If you look at one residue on this target first, make it the isoleucine on the helical side of the binding site, with small alanine and threonine neighbours around it. Two aromatic side chains of the starting binder rested on it. The target is CbpM, a chaperone-modulator protein from Pseudomonadota, and the binder is a nanobody. Numbers below run sequentially along each chain, not by an antibody scheme.

Target: MIVLDEEEITLADLTRTCRVRTEWVMELVDEGVIEPRSHAGPQWRFSATSIVRIQKAQRLQSDLGVNVPGIALALQLLDRIDNLESRLRAASVRPELHDHDDD

Starting binder: QVQLVETGGGLVQPGGSLRLSCAASGFTIGDNVMGWARQVPGKGLEWVSYIFPGGYTLYQDSVKGRFTISRDNAKSTVYLQMNSLKPEDTAVYYCATYKVGSGDRLTMDSWGQGTQVTVSS

Co-folded model of the target and the binder:
Amino acid sequence: MIVLDEEEITLADLTRTCRVRTEWVMELVDEGVIEPRSHAGPQWRFSATSIVRIQKAQRLQSDLGVNVPGIALALQLLDRIDNLESRLRAASVRPELHDHDDD
Amino acid sequence: QVQLVETGGGLVQPGGSLRLSCAASGFTIGDNVMGWARQVPGKGLEWVSYIFPGGYTLYQDSVKGRFTISRDNAKSTVYLQMNSLKPEDTAVYYCATYKVGSGDRLTMDSWGQGTQVTVSS
Repeated sequence: MIVLDEEEITLADLTRTCRVRTEWVMELVDEGVIEPRSHAGPQWRFSATSIVRIQKAQRLQSDLGVNVPGIALALQLLDRIDNLESRLRAASVRPELHDHDDD
Repeated sequence: QVQLVETGGGLVQPGGSLRLSCAASGFTIGDNVMGWARQVPGKGLEWVSYIFPGGYTLYQDSVKGRFTISRDNAKSTVYLQMNSLKPEDTAVYYCATYKVGSGDRLTMDSWGQGTQVTVSS
């Protein structure tokens, strides 16, 4: 297992890698879809995992034709589904072995 | 069904090179975070390199400049070119897919059986 919280990608590399316009990335930031790690210096930096989140956003836009607010809502709901499924999986392993009920 | 098969390992002298291949099936490698991990004798499993959708790559500090991850989406194959090999690179190398979890963590999702790389004079 590895935590990538120290591995960053610049805005320029992010837009190049994902083949998206800078303006669209900024809309995603404005809507909270992705969050920059650095708010100082000449170029914004993001977690490298932002590549995956942008890929999901692109698929939502291309498949469903939703605007950025719609993408933000869809990803919030998908994140909530992932969270609930994780809790359900933990709860289905004998409750006396694992109590995961504190949110 | 997801399958990953690593090949290309072997015995090589220090300073030598090897190219590992990972044949993948059951999914689209270009849509996934792919990577290599290695099991060093007497130590735990450690990451070596990742390749993200769109081609962005990351390398562990100890292999930067010596190893190159790449992929061929049409052949559904991930590669690790290993140059300037050192005895400490001796390990079983695994090809893997990764999921992004909470807290910006990459978690191994599927992996192959591994291929042995031995660097010894």

That isoleucine is target Ile51. Helical residues Thr17, Ala48, Thr49, Val52 and Gln55 lie on the same side of the site, and the strand Ile2-Val3-Leu4 forms the other side, with Met1 at its end. In the starting binder, Phe52 and Tyr56 of CDR2 touched Ile51, while Arg105, Leu106 and Thr107 of CDR3 lay along the strand and Met1.

All structures here are computed models, and every binding label comes from computed interface scores, not from experiments. Whether any of these designs really binds is unknown. Each candidate was built from the baseline, meaning the best design up to that point.

## F52I + G54T + Y56L

This candidate combined three CDR2 substitutions, F52I, G54T and Y56L, and its predicted affinity decreased sharply. The starting design stayed the baseline. There, Phe52 lay against target Ala48 and Ile51, Tyr56 reached target Ile9, Asp13, Thr17 and Ile51, and Gly54 only grazed target Thr17. The variant's modelled pose was too uncertain to show new contacts. Losing two aromatic rings may have mattered, but the three changes can't be separated here.

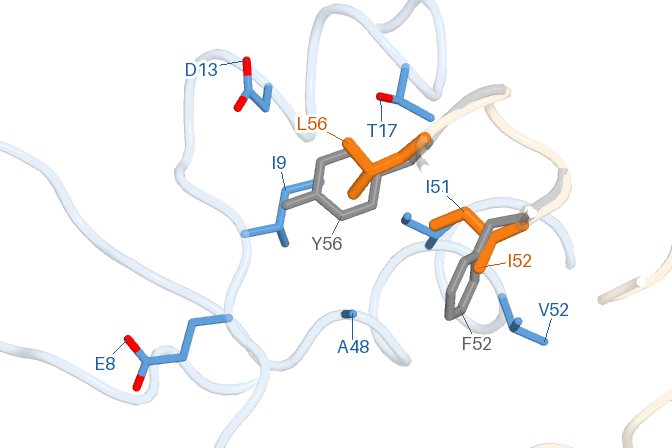
Close-up of F52I and Y56L laid onto the earlier design's pose, with the old side chains gray, the new ones orange and target residues including Ile9, Thr17, Ala48 and Ile51 blue. Here and below, any dashes link polar atoms that lie close in one sampled model; the text goes by what most predictions agree on, which may be fewer bonds.

## G54E + L106P + M108L

Here G54E in CDR2 was joined by L106P and M108L in CDR3. The candidate was a much poorer predicted binder, so the baseline did not change. Leu106 had rested on target Leu4, Gly54 had made slight contact with target Thr17, and Met108 had no steady partner. No trustworthy placement came out for the new residues. Proline can't donate a backbone hydrogen bond and restricts the loop, which is one possible cause among three changes.

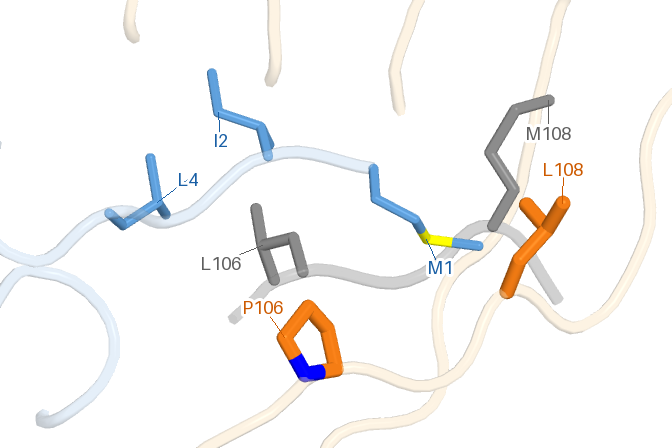
Close-up of L106P and M108L laid onto the earlier design's pose, with target Met1, Ile2 and Leu4.

## L58M

The single substitution L58M, late in CDR2, underperformed in silico, and the baseline was kept. Leu58 had touched target Leu4 and Glu7. Met58 held both contacts and added target Ala48, so the contacts don't explain the drop.

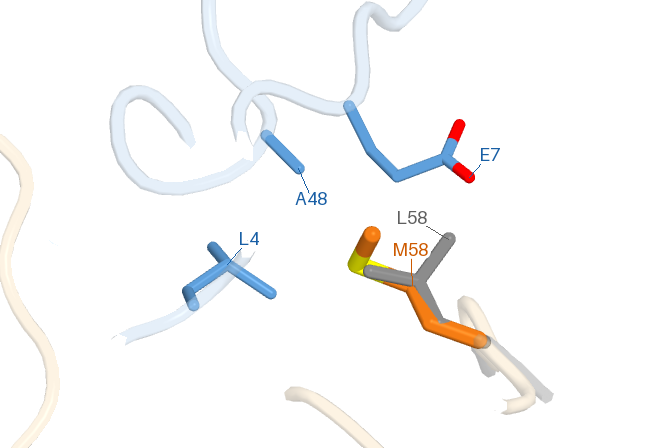
Close-up of L58M with target Leu4, Glu7 and Ala48.

## F52I

F52I was tested alone, and predicted binding was far weaker. The baseline stood. Phe52 had covered target Ala48 and Ile51; with Ile52, the model no longer gave a dependable pose. Isoleucine is nonpolar too, so the likely loss is the size and flatness of the aromatic ring.

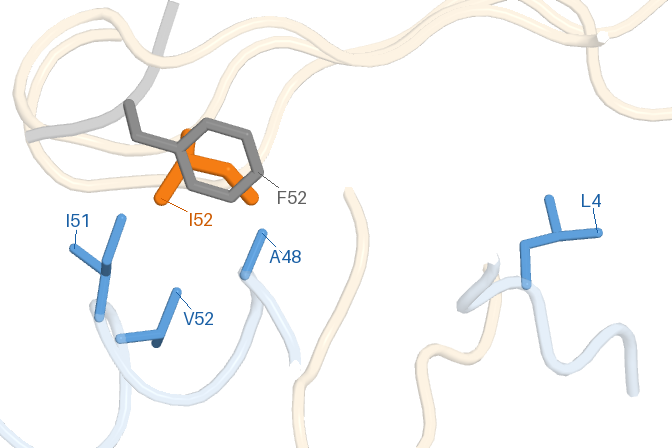
Close-up of F52I with target Leu4, Ala48, Ile51 and Val52.

## V100N

V100N, in CDR3, was expected to reduce affinity, and the baseline was retained. Val100 had sat against target Thr49 and Val52. The position of Asn100 could not be modelled reliably. A plausible inference is that a polar amide is a poor swap for a nonpolar side chain next to Val52.

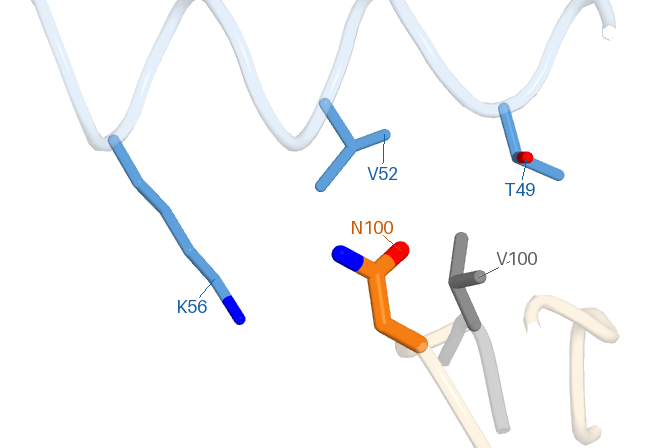
Close-up of V100N laid onto the earlier design's pose, with target Thr49, Val52 and Lys56.

## Y50N + P53I + T107I

This candidate carried Y50N and P53I in CDR2 plus T107I in CDR3. It was a far poorer predicted binder and was not carried forward. In the baseline, Tyr50 touched target Leu4, Pro53 touched target Gln55 and Thr107 touched target Met1. None of the replacements had a pose firm enough to interpret. Asparagine gives up an aromatic ring beside a leucine, but nothing here shows which substitution did the damage.

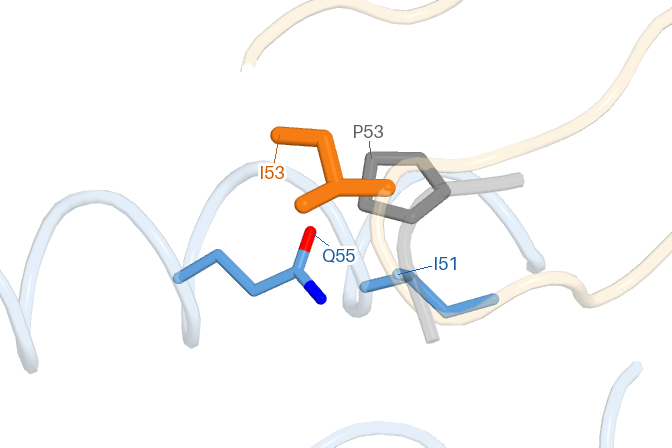
Close-up of P53I with target Ile51 and Gln55.

## L58W

With L58W, predicted affinity decreased by a wide margin, leaving the baseline in place. Leu58 had bridged target Leu4 and Glu7, and the computed pose of Trp58 was not reliable. Tryptophan is much larger than leucine, so crowding is a reasonable guess.

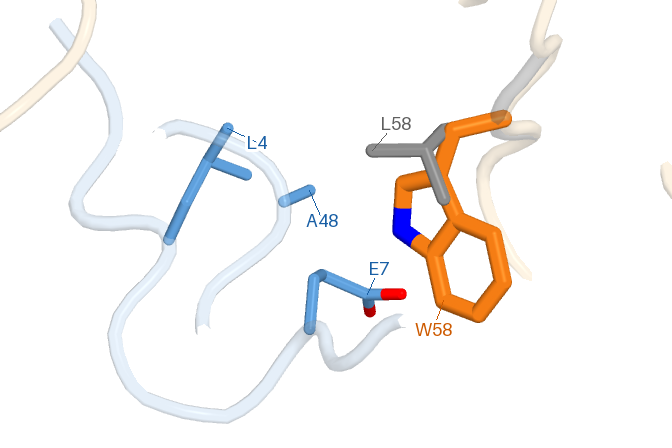
Close-up of L58W laid onto the earlier design's pose, with target Leu4, Glu7 and Ala48.

## P53S

P53S underperformed the baseline heavily in silico and was dropped. Pro53 had rested on target Gln55, and no clear placement emerged for Ser53. Serine is smaller and more polar, so some nonpolar contact was probably lost, though that one contact hardly accounts for so large a drop.

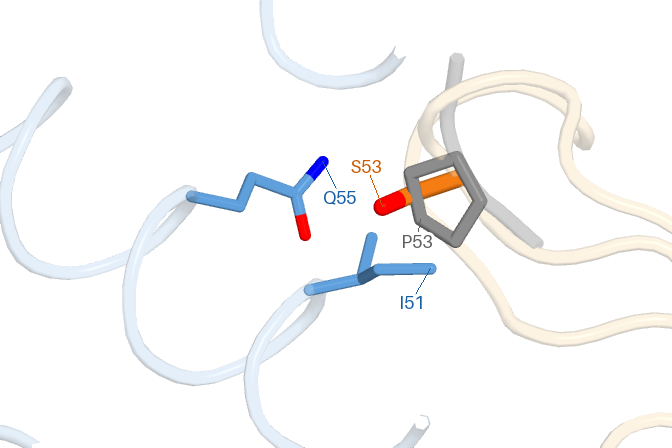
Close-up of P53S laid onto the earlier design's pose, with target Ile51 and Gln55.

## G54Y

G54Y put a large side chain at the tip of CDR2, and predicted binding was stronger. This candidate became the new baseline. Gly54 had only brushed target Thr17. Tyr54 settled against target Thr17, Cys18, Ile51 and Gln55 and formed a hydrogen bond to Gln58. Nearby, Pro53 gained target Ile51 and Asp104 gained target Ser47, while Asp31 lost its backbone hydrogen bond to target Gln55 and Tyr56 lost touch with target Asp13. Tyrosine pairs a broad ring with a polar hydroxyl, which seems to suit this mixed patch.

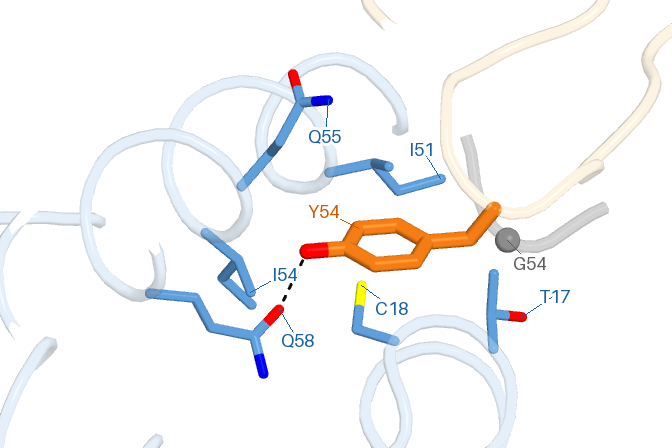
Close-up of G54Y with target Thr17, Cys18, Ile51, Ile54, Gln55 and Gln58.

## F52D

F52D, made on the Tyr54 baseline, was expected to reduce affinity severely, and the baseline held. Phe52 had lain on target Ala48 and Ile51, and Asp52 had no dependable modelled pose. The likely problem is a negative charge replacing a ring against nonpolar side chains. Together with F52I, this points to an aromatic requirement rather than simple tolerance for anything nonpolar.

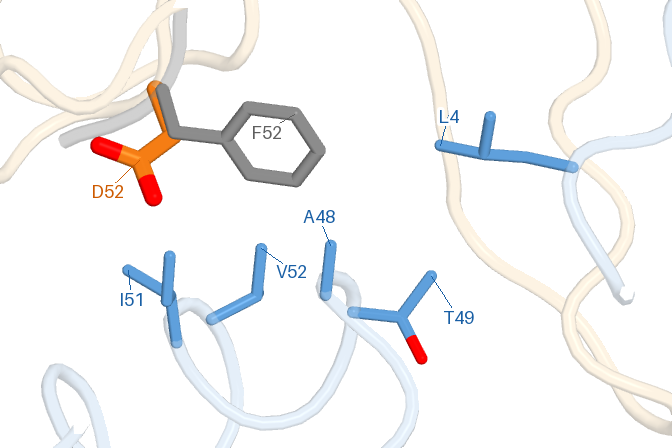
Close-up of F52D laid onto the earlier design's pose, with target Leu4, Ala48, Thr49, Ile51 and Val52.

## Y54A

Y54A cut the new tyrosine back to a methyl group, and the candidate was a far poorer predicted binder. The baseline kept Tyr54, with its contacts to target Thr17, Cys18, Ile51 and Gln55 and its hydrogen bond to Gln58. Alanine is too small to replace that reach, and its pose was unclear.

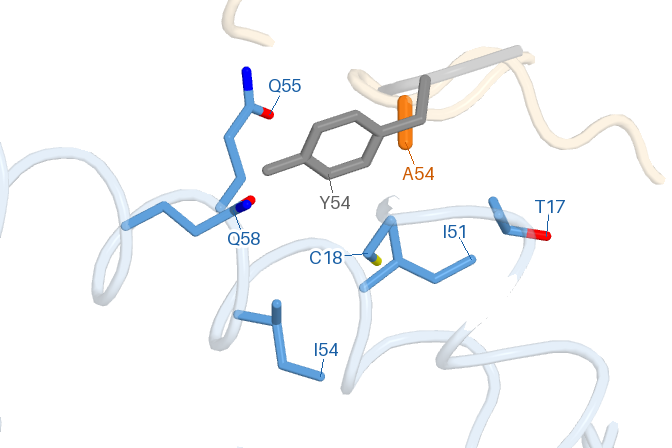
Close-up of Y54A with target Thr17, Cys18, Ile51, Ile54, Gln55 and Gln58.

## Y54L

Y54L offered a bulkier nonpolar side chain at the same position. Predicted binding was again far weaker, and Tyr54 stayed in the baseline. The model gave no solid position for Leu54. Leucine has neither the ring nor the hydroxyl, so nonpolar character alone was apparently not enough against target Ile51, Gln55 and Gln58.

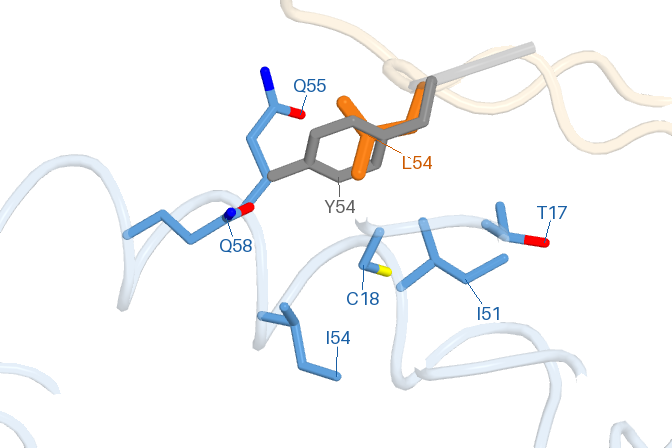
Close-up of Y54L with target Thr17, Cys18, Ile51, Ile54, Gln55 and Gln58.

## L106I

L106I left predicted affinity essentially unchanged, so the baseline was not replaced. Leu106 had touched target Leu4 and Thr49. Ile106 kept Leu4, lost Thr49 and gained a backbone-to-backbone hydrogen bond with target Ile2. Asp104 also gained hydrogen bonds to target Leu4 and Ser47, but Leu58, Arg105 and Met108 each lost a strand contact. These gains and losses may have offset each other, as might be expected for two nonpolar side chains of similar size.

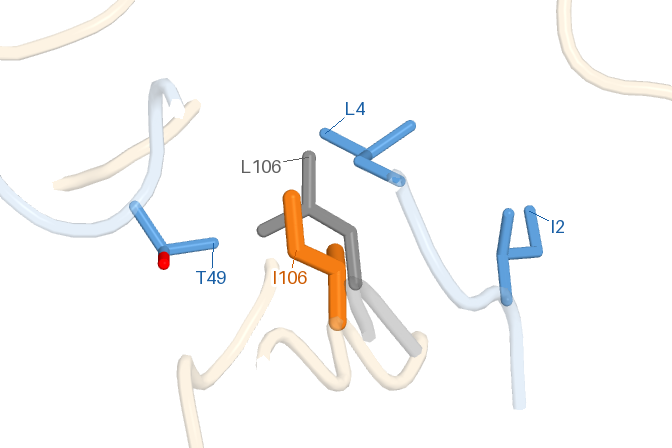
Close-up of L106I with target Ile2, Leu4 and Thr49.

## V100Y

V100Y underperformed in silico by a large margin, and Val100 remained in the baseline. It had rested on target Thr49 and Val52; Tyr100 had no reliable pose. The much larger ring may not fit there. Since V100N was also predicted to be worse, a compact nonpolar residue looks preferable.

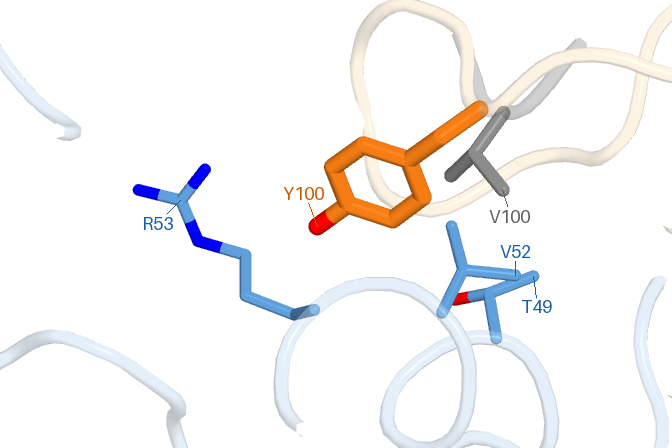
Close-up of V100Y laid onto the earlier design's pose, with target Thr49, Val52 and Arg53.

## Y50F + L58M + R105T

This candidate joined Y50F and L58M in CDR2 with R105T in CDR3, and it outperformed the baseline in silico. All three were carried forward. Phe50 moved from target Leu4 to Ile2, Met58 kept Leu4 and Glu7, and Thr105 touched Met1 as well as Val3. Elsewhere, Tyr56 gained a hydrogen bond to target Glu7 and contact with Ala48, while Thr107 lost Met1. Phe50 is less polar than tyrosine, which may suit the strand, but the gain belongs to the trio. L58M alone had been predicted to be worse in the starting design, so its value may depend on its surroundings.

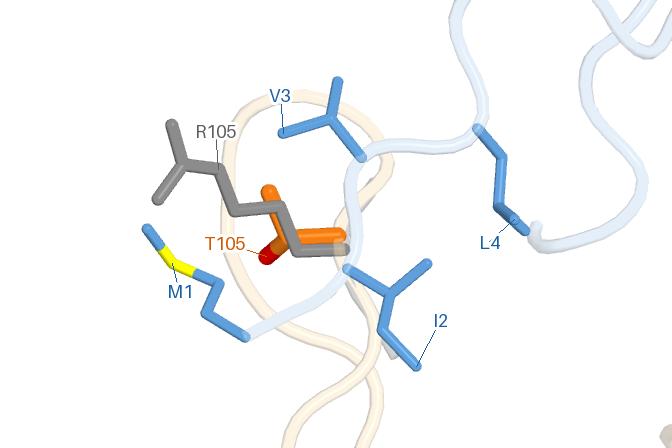
Close-up of R105T with target Met1, Ile2, Val3 and Leu4.

## Y56F + L106N + T107M

Y56F, L106N and T107M together made a far poorer predicted binder, and the baseline was unchanged. Tyr56 had hydrogen-bonded to target Glu7 and touched Ile9, Ala48 and Ile51. Leu106 had contacted Leu4 and paired backbone to backbone with Ile2, while Thr107 had little contact with Met1. The new pose was not readable. Phenylalanine lacks the hydroxyl needed to keep the Glu7 hydrogen bond, but the effect can't be pinned on any one change.

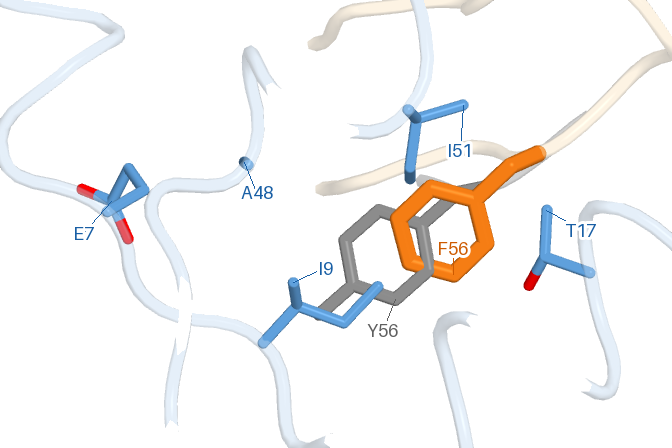
Close-up of Y56F with target Glu7, Ile9, Thr17, Ala48 and Ile51.

## G30L

G30L, in CDR1, gave no real change in predicted binding, and Gly30 stayed in the baseline. Both residues made only marginal contact with target Gln55. The larger side chain apparently found little to hold.

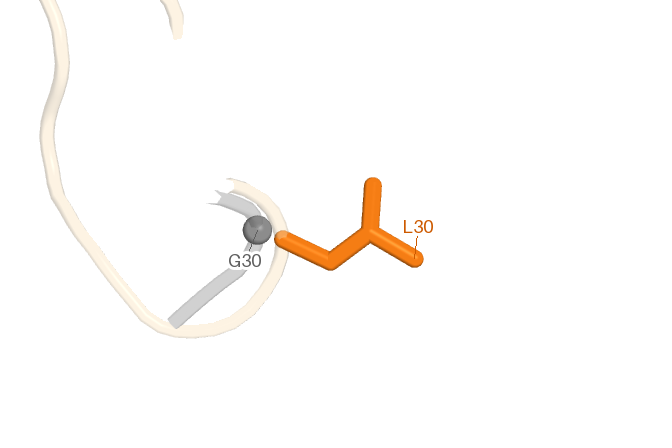
Close-up of G30L, where no target residue is close enough to be drawn.

## T107I

T107I was tested alone on the current baseline, and predicted affinity increased. The substitution was carried forward. Thr107 had made only marginal contact with target Met1, whereas Ile107 rested on target Ile2. Leu45 gained Met1, and Trp47 and Phe50 shifted from Ile2 to Val3, while Met58 lost Leu4. A more nonpolar side chain plausibly suits this strand. The same substitution had appeared in a much weaker predicted trio, so that earlier result did not condemn it.

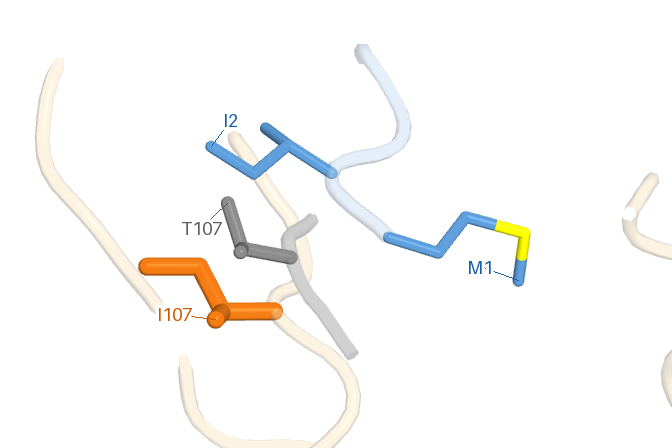
Close-up of T107I with target Met1 and Ile2.

## The best design overall

That was the last candidate. The best design combined Y50F, G54Y, L58M, R105T and T107I, and it was a far stronger predicted binder than the starting design.

Final binder: QVQLVETGGGLVQPGGSLRLSCAASGFTIGDNVMGWARQVPGKGLEWVSFIFPYGYTMYQDSVKGRFTISRDNAKSTVYLQMNSLKPEDTAVYYCATYKVGSGDTLIMDSWGQGTQVTVSS

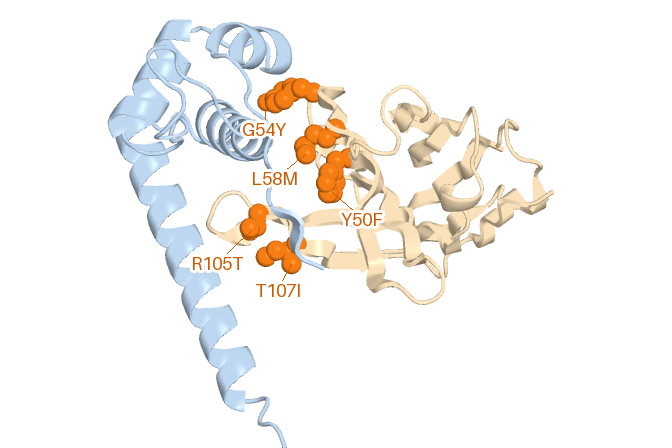
The whole final complex, with the target pale blue, the binder pale orange and the side chains that differ from the start shown as orange spheres.

## What this target wants from a binder

The predictions favor an aromatic CDR2 against the helices. Position 52 wants phenylalanine over target Ala48: both isoleucine and aspartate were much worse. Position 54 wants tyrosine across Thr17, Cys18, Ile51 and Gln55; glycine, alanine and leucine all fell short of it. Tyr56 is worth keeping for its contacts with Glu7 and Ile51, although it was only ever replaced alongside other residues. Pro53 also looks worth keeping, since serine alone was costly.

Against the strand, nonpolar side chains are favored. Position 107 did better with isoleucine than threonine in the later design, and position 106 accepted leucine or isoleucine about equally. Phe50, Met58 and Thr105 are supported only as a group. At position 58, tryptophan was much worse, and methionine's effect differed with context. Val100, facing Thr49 and Val52, should stay small and nonpolar.

The final model also placed binder Asp31 against target Arg59 and binder Asp104 against target Arg37 as salt bridges. Opposite charges make both sensible to preserve, but neither was tested by substitution.

What to avoid, on these predictions, is charge at position 52, a polar amide or a large ring at position 100, and trimming the tyrosine at position 54.